# Side-chain changes in a minibinder against hemolysin-coregulated protein

The target is hemolysin-coregulated protein.

Target sequence: MQANTYLKYGDIKGETTAKDYEGMITLLSVDWGVGREITSFTGTAQDREASSTRLHDMTITKLQDKASTYLFKEATIGKGTDIQFYVTRQGDKVEEILKLELTDAMIANFNVVVNDDRPTETITISYTEMVMTVTPTDDDNNLEPKVVWGYSGVTGQKK

Starting binder sequence: GNGDGDENKIVIKIKDDKKGKLTTEVILPEKFKTKKLMEYVAKAKELAKDPKNLERVLATVTKLAQNIPEDKPFWLNIHIDILQ

Predicted complex (target, then binder):
Amino acid sequence: MQANTYLKYGDIKGETTAKDYEGMITLLSVDWGVGREITSFTGTAQDREASSTRLHDMTITKLQDKASTYLFKEATIGKGTDIQFYVTRQGDKVEEILKLELTDAMIANFNVVVNDDRPTETITISYTEMVMTVTPTDDDNNLEPKVVWGYSGVTGQKK
Amino acid sequence: GNGDGDENKIVIKIKDDKKGKLTTEVILPEKFKTKKLMEYVAKAKELAKDPKNLERVLATVTKLAQNIPEDKPFWLNIHIDILQ
């Protein structure tokens, strides 16, 4: 049983043909992170305040496809857009098992490696807010609660 | 600063290879090796023995992330590699 990853980048069309994900961008890998730094104050009481939650830029890898030129354009003149990543599982139907929602995403870096075959592209994406939703697919008789984790780099807003 | 640079870095790598094998690697620095986080790590690794459990591995990792102590600095890196 094999999983797939897809990216919906605004209206940019990729080559995915899976039902319910048609025209999305097929990915090879996704890497993201979040961190927290704690700032010390001189002259302040013993209370400490974290300076900010920091969202790591997301890094994706993909094979060159028809979305590549439009993603490159976004890297040069894009104004930010909301994007979604999906991890799906093949079964009798395509089932979503992970969703990442990124707010105000902008491409920070676009790198291409050309080899004897289809080029591989590495794209770094900044964003101001991320929400990760996992829906466990156990048995059909049990309601599995969604597991949700989200951060805002601007406000520290939680779900 | 001084000390190892990885003291605050939590790394979670989930790889679904072409052989139908699901691997889960978790690196927890010493200060994050609490009973609760270690239980999530153990659960994720046990679930990963069956590739059918990918979504349960992802849910367990998400719960691990939700339980990182808020009063300590940390960097969390989650890497998902699904071979096509």

All structures here are computed, and the effects on binding are predictions drawn from them, untested by experiment.

## Alanine 59 to leucine

Changing the starting binder's alanine 59 to leucine is predicted to be neutral. Ala59, in the second helix, only grazes the target's Val134 and Pro136, while leucine reaches far enough to rest against Val147. That added hydrophobic contact brings no evident advantage, so the starting design remains the baseline for comparison.

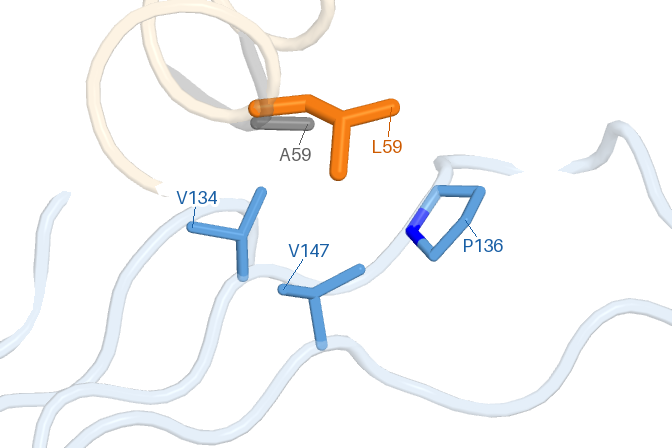
Alanine 59 to leucine, with the old side chain in gray, the new one in orange and target residues Val134, Pro136 and Val147 in blue. Each close-up shows one of several predicted models, with close polar atoms joined by dashes; the text follows the consensus of the predictions, so the two can differ.

## Glutamine 66 to glutamate

With glutamine 66 changed to glutamate, the modelled interaction holds steady. This second-helix glutamine lightly touches the target's Val147 and Trp149, and glutamate adds only glancing contact with Val148 and Lys158. Its new charge forms no salt bridge with that lysine, which may be why little happens. The change is not kept.

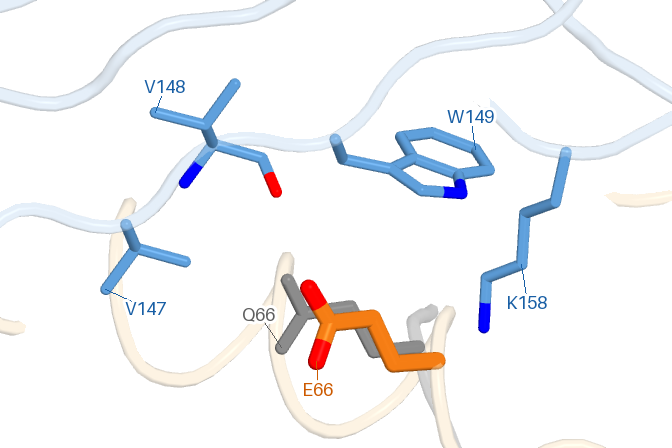
Glutamine 66 to glutamate, beside target residues Val147, Val148, Trp149 and Lys158.

## Phenylalanine 74 to glutamate

Changing phenylalanine 74 to glutamate is expected to hurt badly. Phe74 lies in the binder's third strand, which pairs with a target strand, and its backbone hydrogen-bonds to that of the target's Arg36. The variant cannot be placed reliably on the target, so its contacts are unknown. A charge may be poorly accommodated at this end of the pairing, and phenylalanine stays.

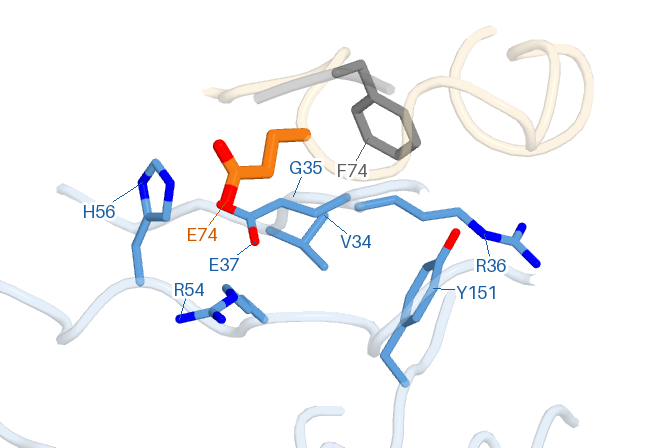
Phenylalanine 74 to glutamate, overlaid on the baseline pose near target residues Val34, Arg36, Glu37 and Tyr151.

## Phenylalanine 74 to tyrosine

Phenylalanine 74 to tyrosine makes no appreciable difference to predicted binding. Tyrosine preserves the backbone hydrogen bond with the target's Arg36 and also leans against that residue. Either aromatic ring appears to suit the site, and the baseline keeps phenylalanine.

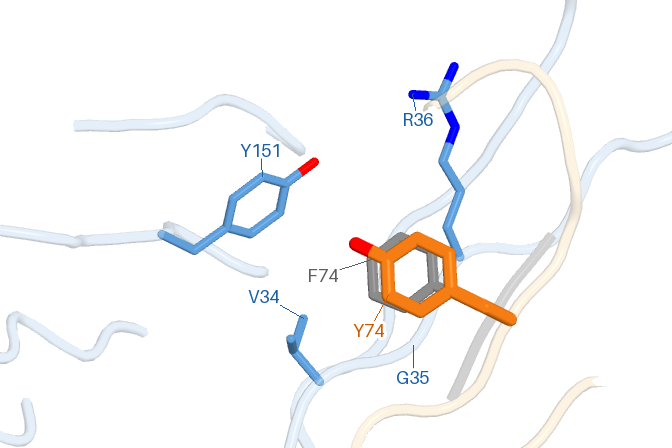
Phenylalanine 74 to tyrosine, with target residues Val34, Gly35, Arg36 and Tyr151.

## Lysine 52 to phenylalanine, alanine 65 to isoleucine, aspartate 71 to proline

Together, lysine 52 to phenylalanine, alanine 65 to isoleucine and aspartate 71 to proline are predicted to be deleterious. In the binder's loops, Lys52 brushes the target's Met1 and Arg89, and Asp71 its Ile38, while the helical Ala65 sits against target Trp149. The new design has no dependable bound arrangement to inspect. Proline might constrain the loop leading into the third strand, but no single change can be blamed, and none is kept.

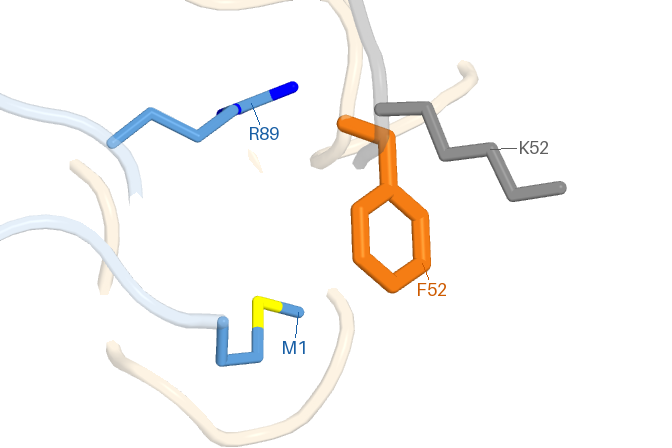
Lysine 52 to phenylalanine, near target residues Met1 and Arg89.

## Glutamine 66 to valine

Changing glutamine 66 to valine is expected neither to help nor to hurt. Valine settles against the target's Trp149, which glutamine only skims. A nonpolar group suits an indole ring, but valine is also a poorer helix former, and the effects may cancel. The baseline is unchanged.

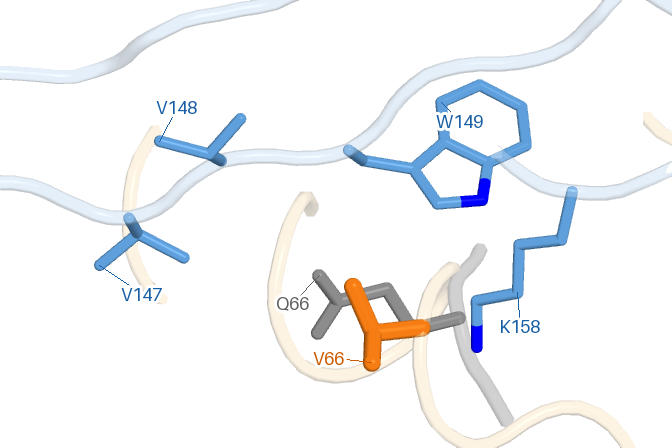
Glutamine 66 to valine, alongside target residues Val147, Val148, Trp149 and Lys158.

## Threonine 62 to methionine

The prediction for threonine 62 to methionine is neutral. From the second helix, threonine contacts the target's Val134 and Val147, whereas methionine keeps Val134 and trades Val147 for Met132. This looks like an even exchange within one hydrophobic patch, despite new contacts elsewhere, such as binder Ile82 against target Val87. Threonine stays.

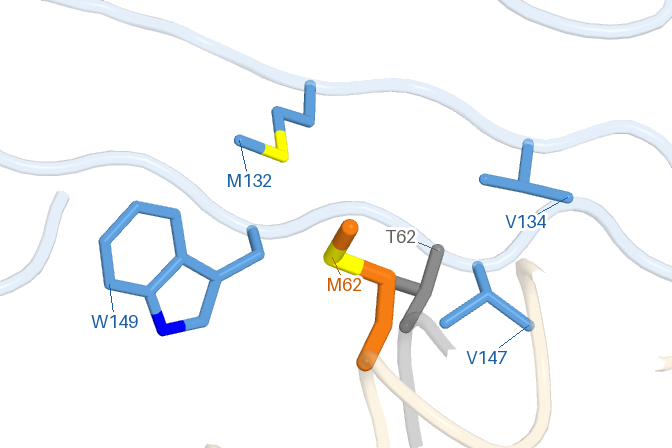
Threonine 62 to methionine, among target residues Met132, Val134, Val147 and Trp149.

## Lysine 72 to arginine

Lysine 72 to arginine leaves the modelled interaction about as strong as before. This loop lysine hardly reaches the target's Ile38, and arginine finds no consistent partner, so the position probably contributes little. Elsewhere, binder Lys18 gains hydrogen bonds to target Ala3 and Asn4 without apparent benefit. The change is set aside.

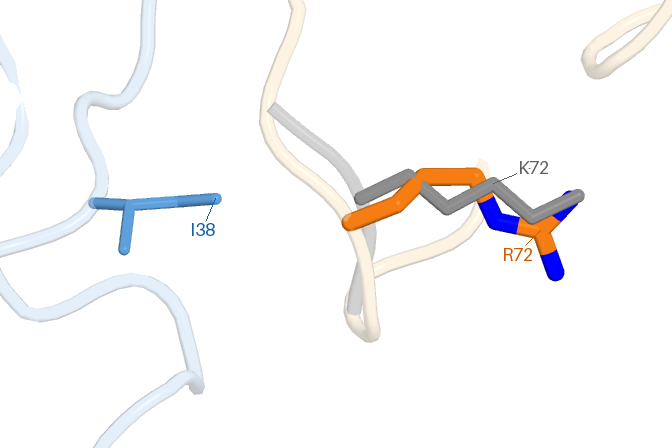
Lysine 72 to arginine, with target residue Ile38.

## Glutamate 55 to aspartate

Changing glutamate 55 to aspartate is predicted to be beneficial. In the second helix, Glu55 forms a salt bridge with the target's Arg89, a hydrogen bond with Thr137 and a contact with Ile97. Aspartate retains these, and adds contact with target Pro136 and a hydrogen bond to the Thr137 backbone. The binder's neighbouring Arg56 now bonds to that backbone too.

Being one methylene shorter, aspartate plausibly lets the helix sit more snugly against this target loop while keeping the charge pair. This design becomes the baseline.

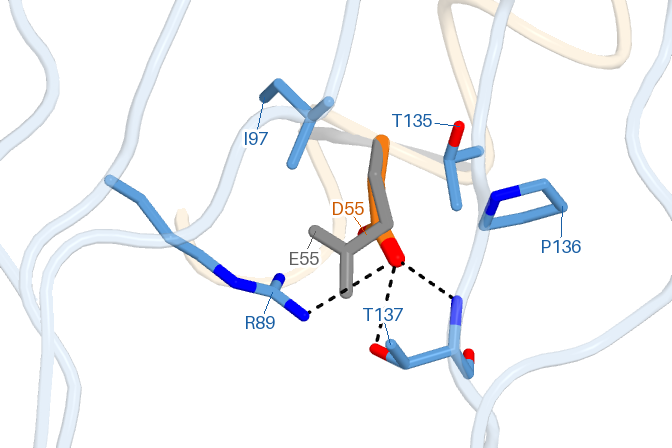
Glutamate 55 to aspartate, with target residues Arg89, Ile97, Pro136 and Thr137.

## Leucine 58 to glycine, alanine 59 to leucine, leucine 76 to lysine

When leucine 58 to glycine, alanine 59 to leucine and leucine 76 to lysine are combined, the modelled interaction gets much weaker. In the baseline helix, Leu58 covers target Ile97 and Val134, and Ala59 meets target Val134 and Pro136. From the binder's strand, Leu76 lies against target Val34 and Trp149.

No trustworthy complex emerges for the variant. Glycine removes a hydrophobic side chain and tends to loosen helices, while lysine brings charge to a nonpolar patch. Either could contribute, but the effects are not separated, and all three changes are dropped.

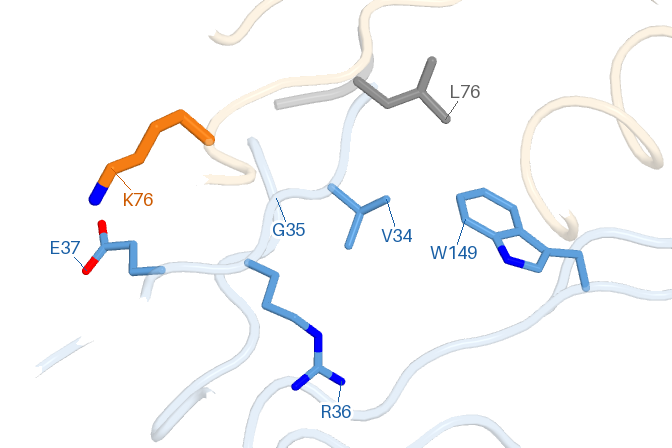
Leucine 76 to lysine, overlaid on the baseline pose near target residues Val34, Arg36 and Trp149.

## Lysine 63 to arginine, alanine 65 to isoleucine, glutamate 70 to serine

Lysine 63 to arginine, alanine 65 to isoleucine and glutamate 70 to serine are jointly predicted to be neutral. The two helix positions keep their respective target partners, Val147 and Trp149. In the binder's loop, Ser70 gives up glutamate's salt bridge to target Lys158 and only grazes Arg36 and Ile38. Either that bridge is worth little or the other changes compensate. The baseline stands.

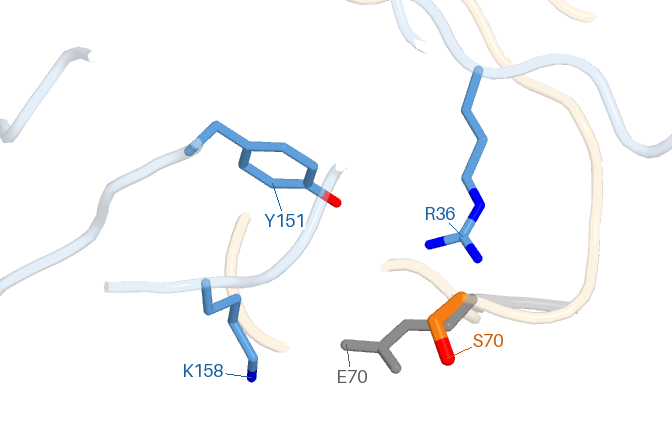
Glutamate 70 to serine, near target residues Arg36, Tyr151 and Lys158.

## Alanine 65 to leucine

On its own, alanine 65 to leucine has essentially no expected effect on binding. Both side chains meet the target's Trp149. The backbone of binder Pro69 gains a hydrogen bond to target Arg36, but nearby packing is lost, including binder Gln66 on target Trp149 and binder Pro73 on target Ile38. The extra bulk seems merely to redistribute contacts, and alanine is retained.

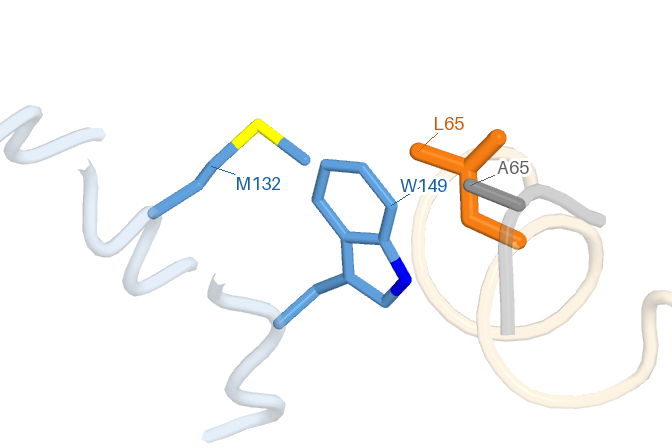
Alanine 65 to leucine, beside target residues Met132 and Trp149.

## Phenylalanine 74 to glutamate, with Asp55 present

On the current baseline, phenylalanine 74 to glutamate is again predicted to be deleterious, though less severely. Here Phe74 rests against the target's Val34 and Arg36. Glutamate keeps the Arg36 contact and backbone hydrogen bond but loses Val34, and the salt bridge from binder Glu70 to target Lys158 disappears. Since tyrosine is tolerated, the likely requirement is a ring that covers nonpolar surface and supports the adjoining loop. The change is discarded.

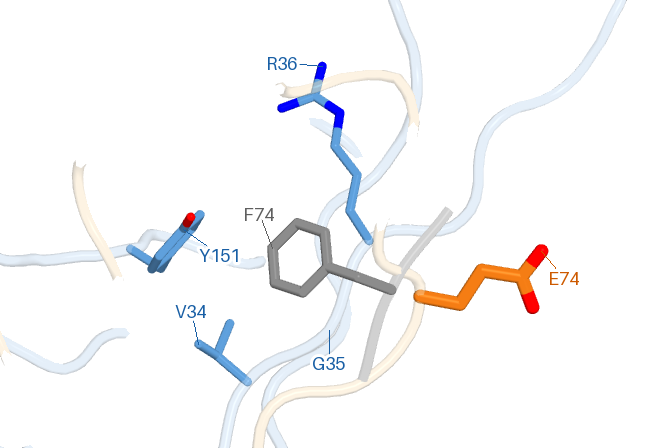
Phenylalanine 74 to glutamate, with target residues Val34, Gly35, Arg36 and Tyr151.

## Arginine 56 to aspartate, alanine 65 to leucine, glutamine 84 to asparagine

A design combining arginine 56 to aspartate, alanine 65 to leucine and glutamine 84 to asparagine gives a weaker modelled interaction. The binder's helical Arg56 hydrogen-bonds to the backbone of target Thr137 and Asp138 and forms a salt bridge with Asp139. Aspartate loses these and sits near the like charge of target Glu144.

Binder Leu65 still meets target Trp149, while the terminal Asn84 loses contacts that are faint to begin with. Charge reversal beside an acidic loop is a plausible explanation, though it is not tested alone. Nothing is carried forward.

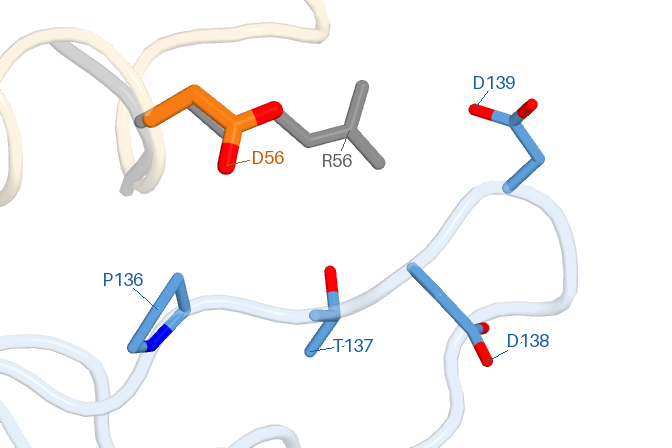
Arginine 56 to aspartate, facing target residues Pro136, Thr137, Asp138 and Asp139.

## Lysine 52 to arginine, alanine 59 to serine, isoleucine 80 to alanine

Changing lysine 52 to arginine, alanine 59 to serine and isoleucine 80 to alanine is expected to hurt. Arg52 keeps a backbone hydrogen bond to target Arg89 and adds contact with Met1, while Ser59 holds target Pro136 but loses Val34. In the third strand, Ala80 still touches target Trp32 but lacks isoleucine's backbone pairing with Val30. Thinner hydrophobic packing and a frayed strand could both contribute, and the baseline stays as it is.

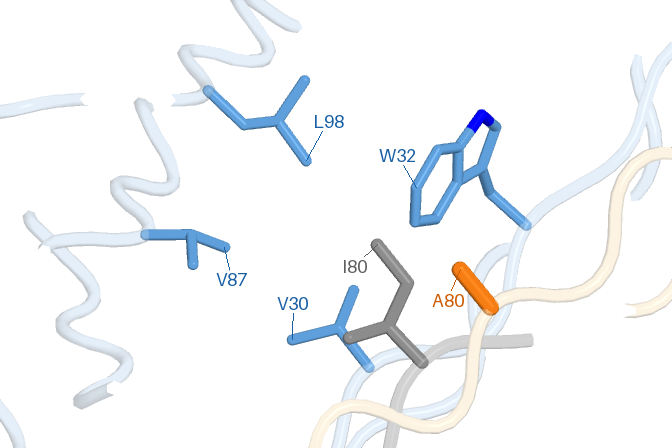
Isoleucine 80 to alanine, among target residues Val30, Trp32, Val87 and Leu98.

## Tryptophan 75 to aspartate

With tryptophan 75 changed to aspartate, the modelled interaction gets stronger. This third-strand tryptophan lies across the target's Gly35, Arg54 and His56, and aspartate replaces that packing with a hydrogen bond to His56. Side chains alternate along a strand, so this one points away from its hydrophobic neighbours, toward a polar, somewhat basic patch that probably prefers a small acid. Asp75 joins Asp55 in the baseline.

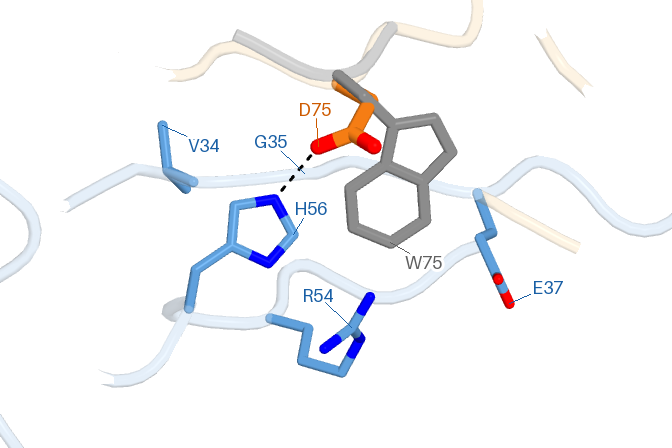
Tryptophan 75 to aspartate, near target residues Gly35, Arg54 and His56.

## Aspartate 55 to threonine

Aspartate 55 to threonine is predicted to be strongly deleterious. Threonine still contacts the target's Ile97 and Pro136, but loses the Arg89 salt bridge and the hydrogen bonds to Thr137. The binder's Arg56 also lets go of the backbone of target Thr137 and Asp138. Both acids tried here make the salt bridge, suggesting that a carboxylate anchors this end of the helix. Aspartate is kept.

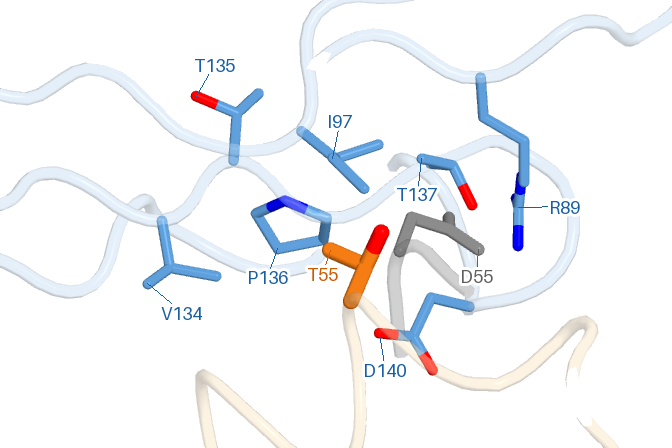
Aspartate 55 to threonine, with target residues Arg89, Ile97, Pro136 and Thr137.

## Aspartate 16 to leucine, glutamine 66 to arginine, leucine 76 to valine

Together, aspartate 16 to leucine, glutamine 66 to arginine and leucine 76 to valine are expected to help greatly. Leu16, in the first strand, brushes target Ala3 as aspartate does, and now Met1. Arg66 keeps glutamine's contact with target Trp149 and hydrogen bond to the Val148 backbone, and its own backbone gains a bond to Lys158. Val76 preserves leucine's backbone pairing with target Val34 and its packing against Val34 and Trp149.

Elsewhere, the binder's Leu54, Ile78 and Ile80 gain contacts with target Met1, Met132 and Val87 respectively, while some packing on target Leu28 and Asp31 is lost. Valine's preference for strands may help the interface settle, but the gain cannot be assigned to any one change. All three are kept.

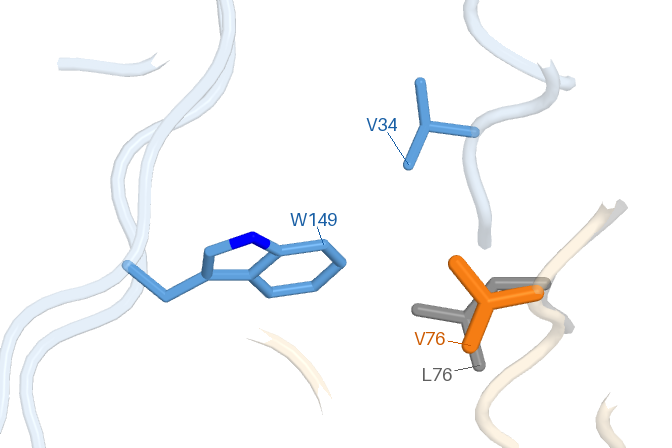
Leucine 76 to valine, beside target residues Val34 and Trp149.

## The combined changes

The best design carries Leu16, Asp55, Arg66, Asp75 and Val76. Its interface is modelled with confidence, and its predicted binding is much stronger than the starting design's.

Final binder sequence: GNGDGDENKIVIKIKLDKKGKLTTEVILPEKFKTKKLMEYVAKAKELAKDPKNLDRVLATVTKLARNIPEDKPFDVNIHIDILQ

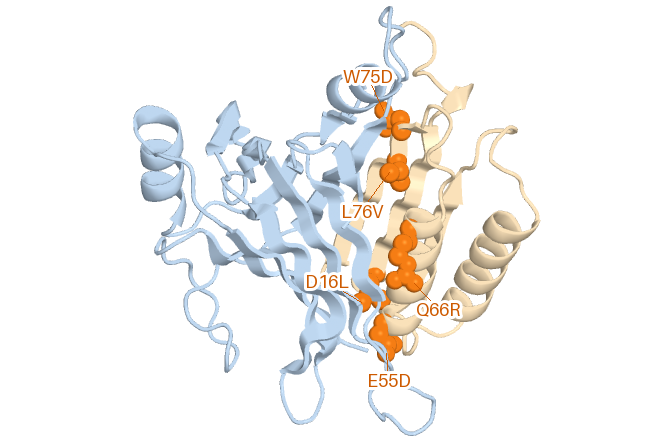
The whole final complex, with the target pale blue, the binder pale orange and side chains that differ from the start as orange spheres.

## What this target wants from a binder

The predictions favor a strand that pairs with the target's backbone from Leu28 to Arg36. One face should be hydrophobic, with an aromatic ring at binder position 74 followed by Val76, Ile78, Ile80 and Ile82, covering target residues that include Trp32, Val34 and Trp149. On the other face, aspartate is preferred to tryptophan at position 75, opposite target His56.

They also favor a helix anchored by a short acid at position 55, which engages target Arg89 and Thr137, with binder Arg56 facing the acidic loop. Along that helix, Leu54, Leu58, Thr62 and Ala65 cover the target's nonpolar surface from Ile97 to Trp149. Leu16, Arg66 and Val76 in the binder are supported only as a set.

Extra bulk at binder positions 59, 62 and 65 brings no predicted gain. The clearest things to avoid are glutamate at 74 and loss of the carboxylate at 55. Less certainly, because the evidence comes from combined changes, the predictions disfavor an acid at 56, a charge at 76 and trimming the hydrophobic side chains at 58 or 80.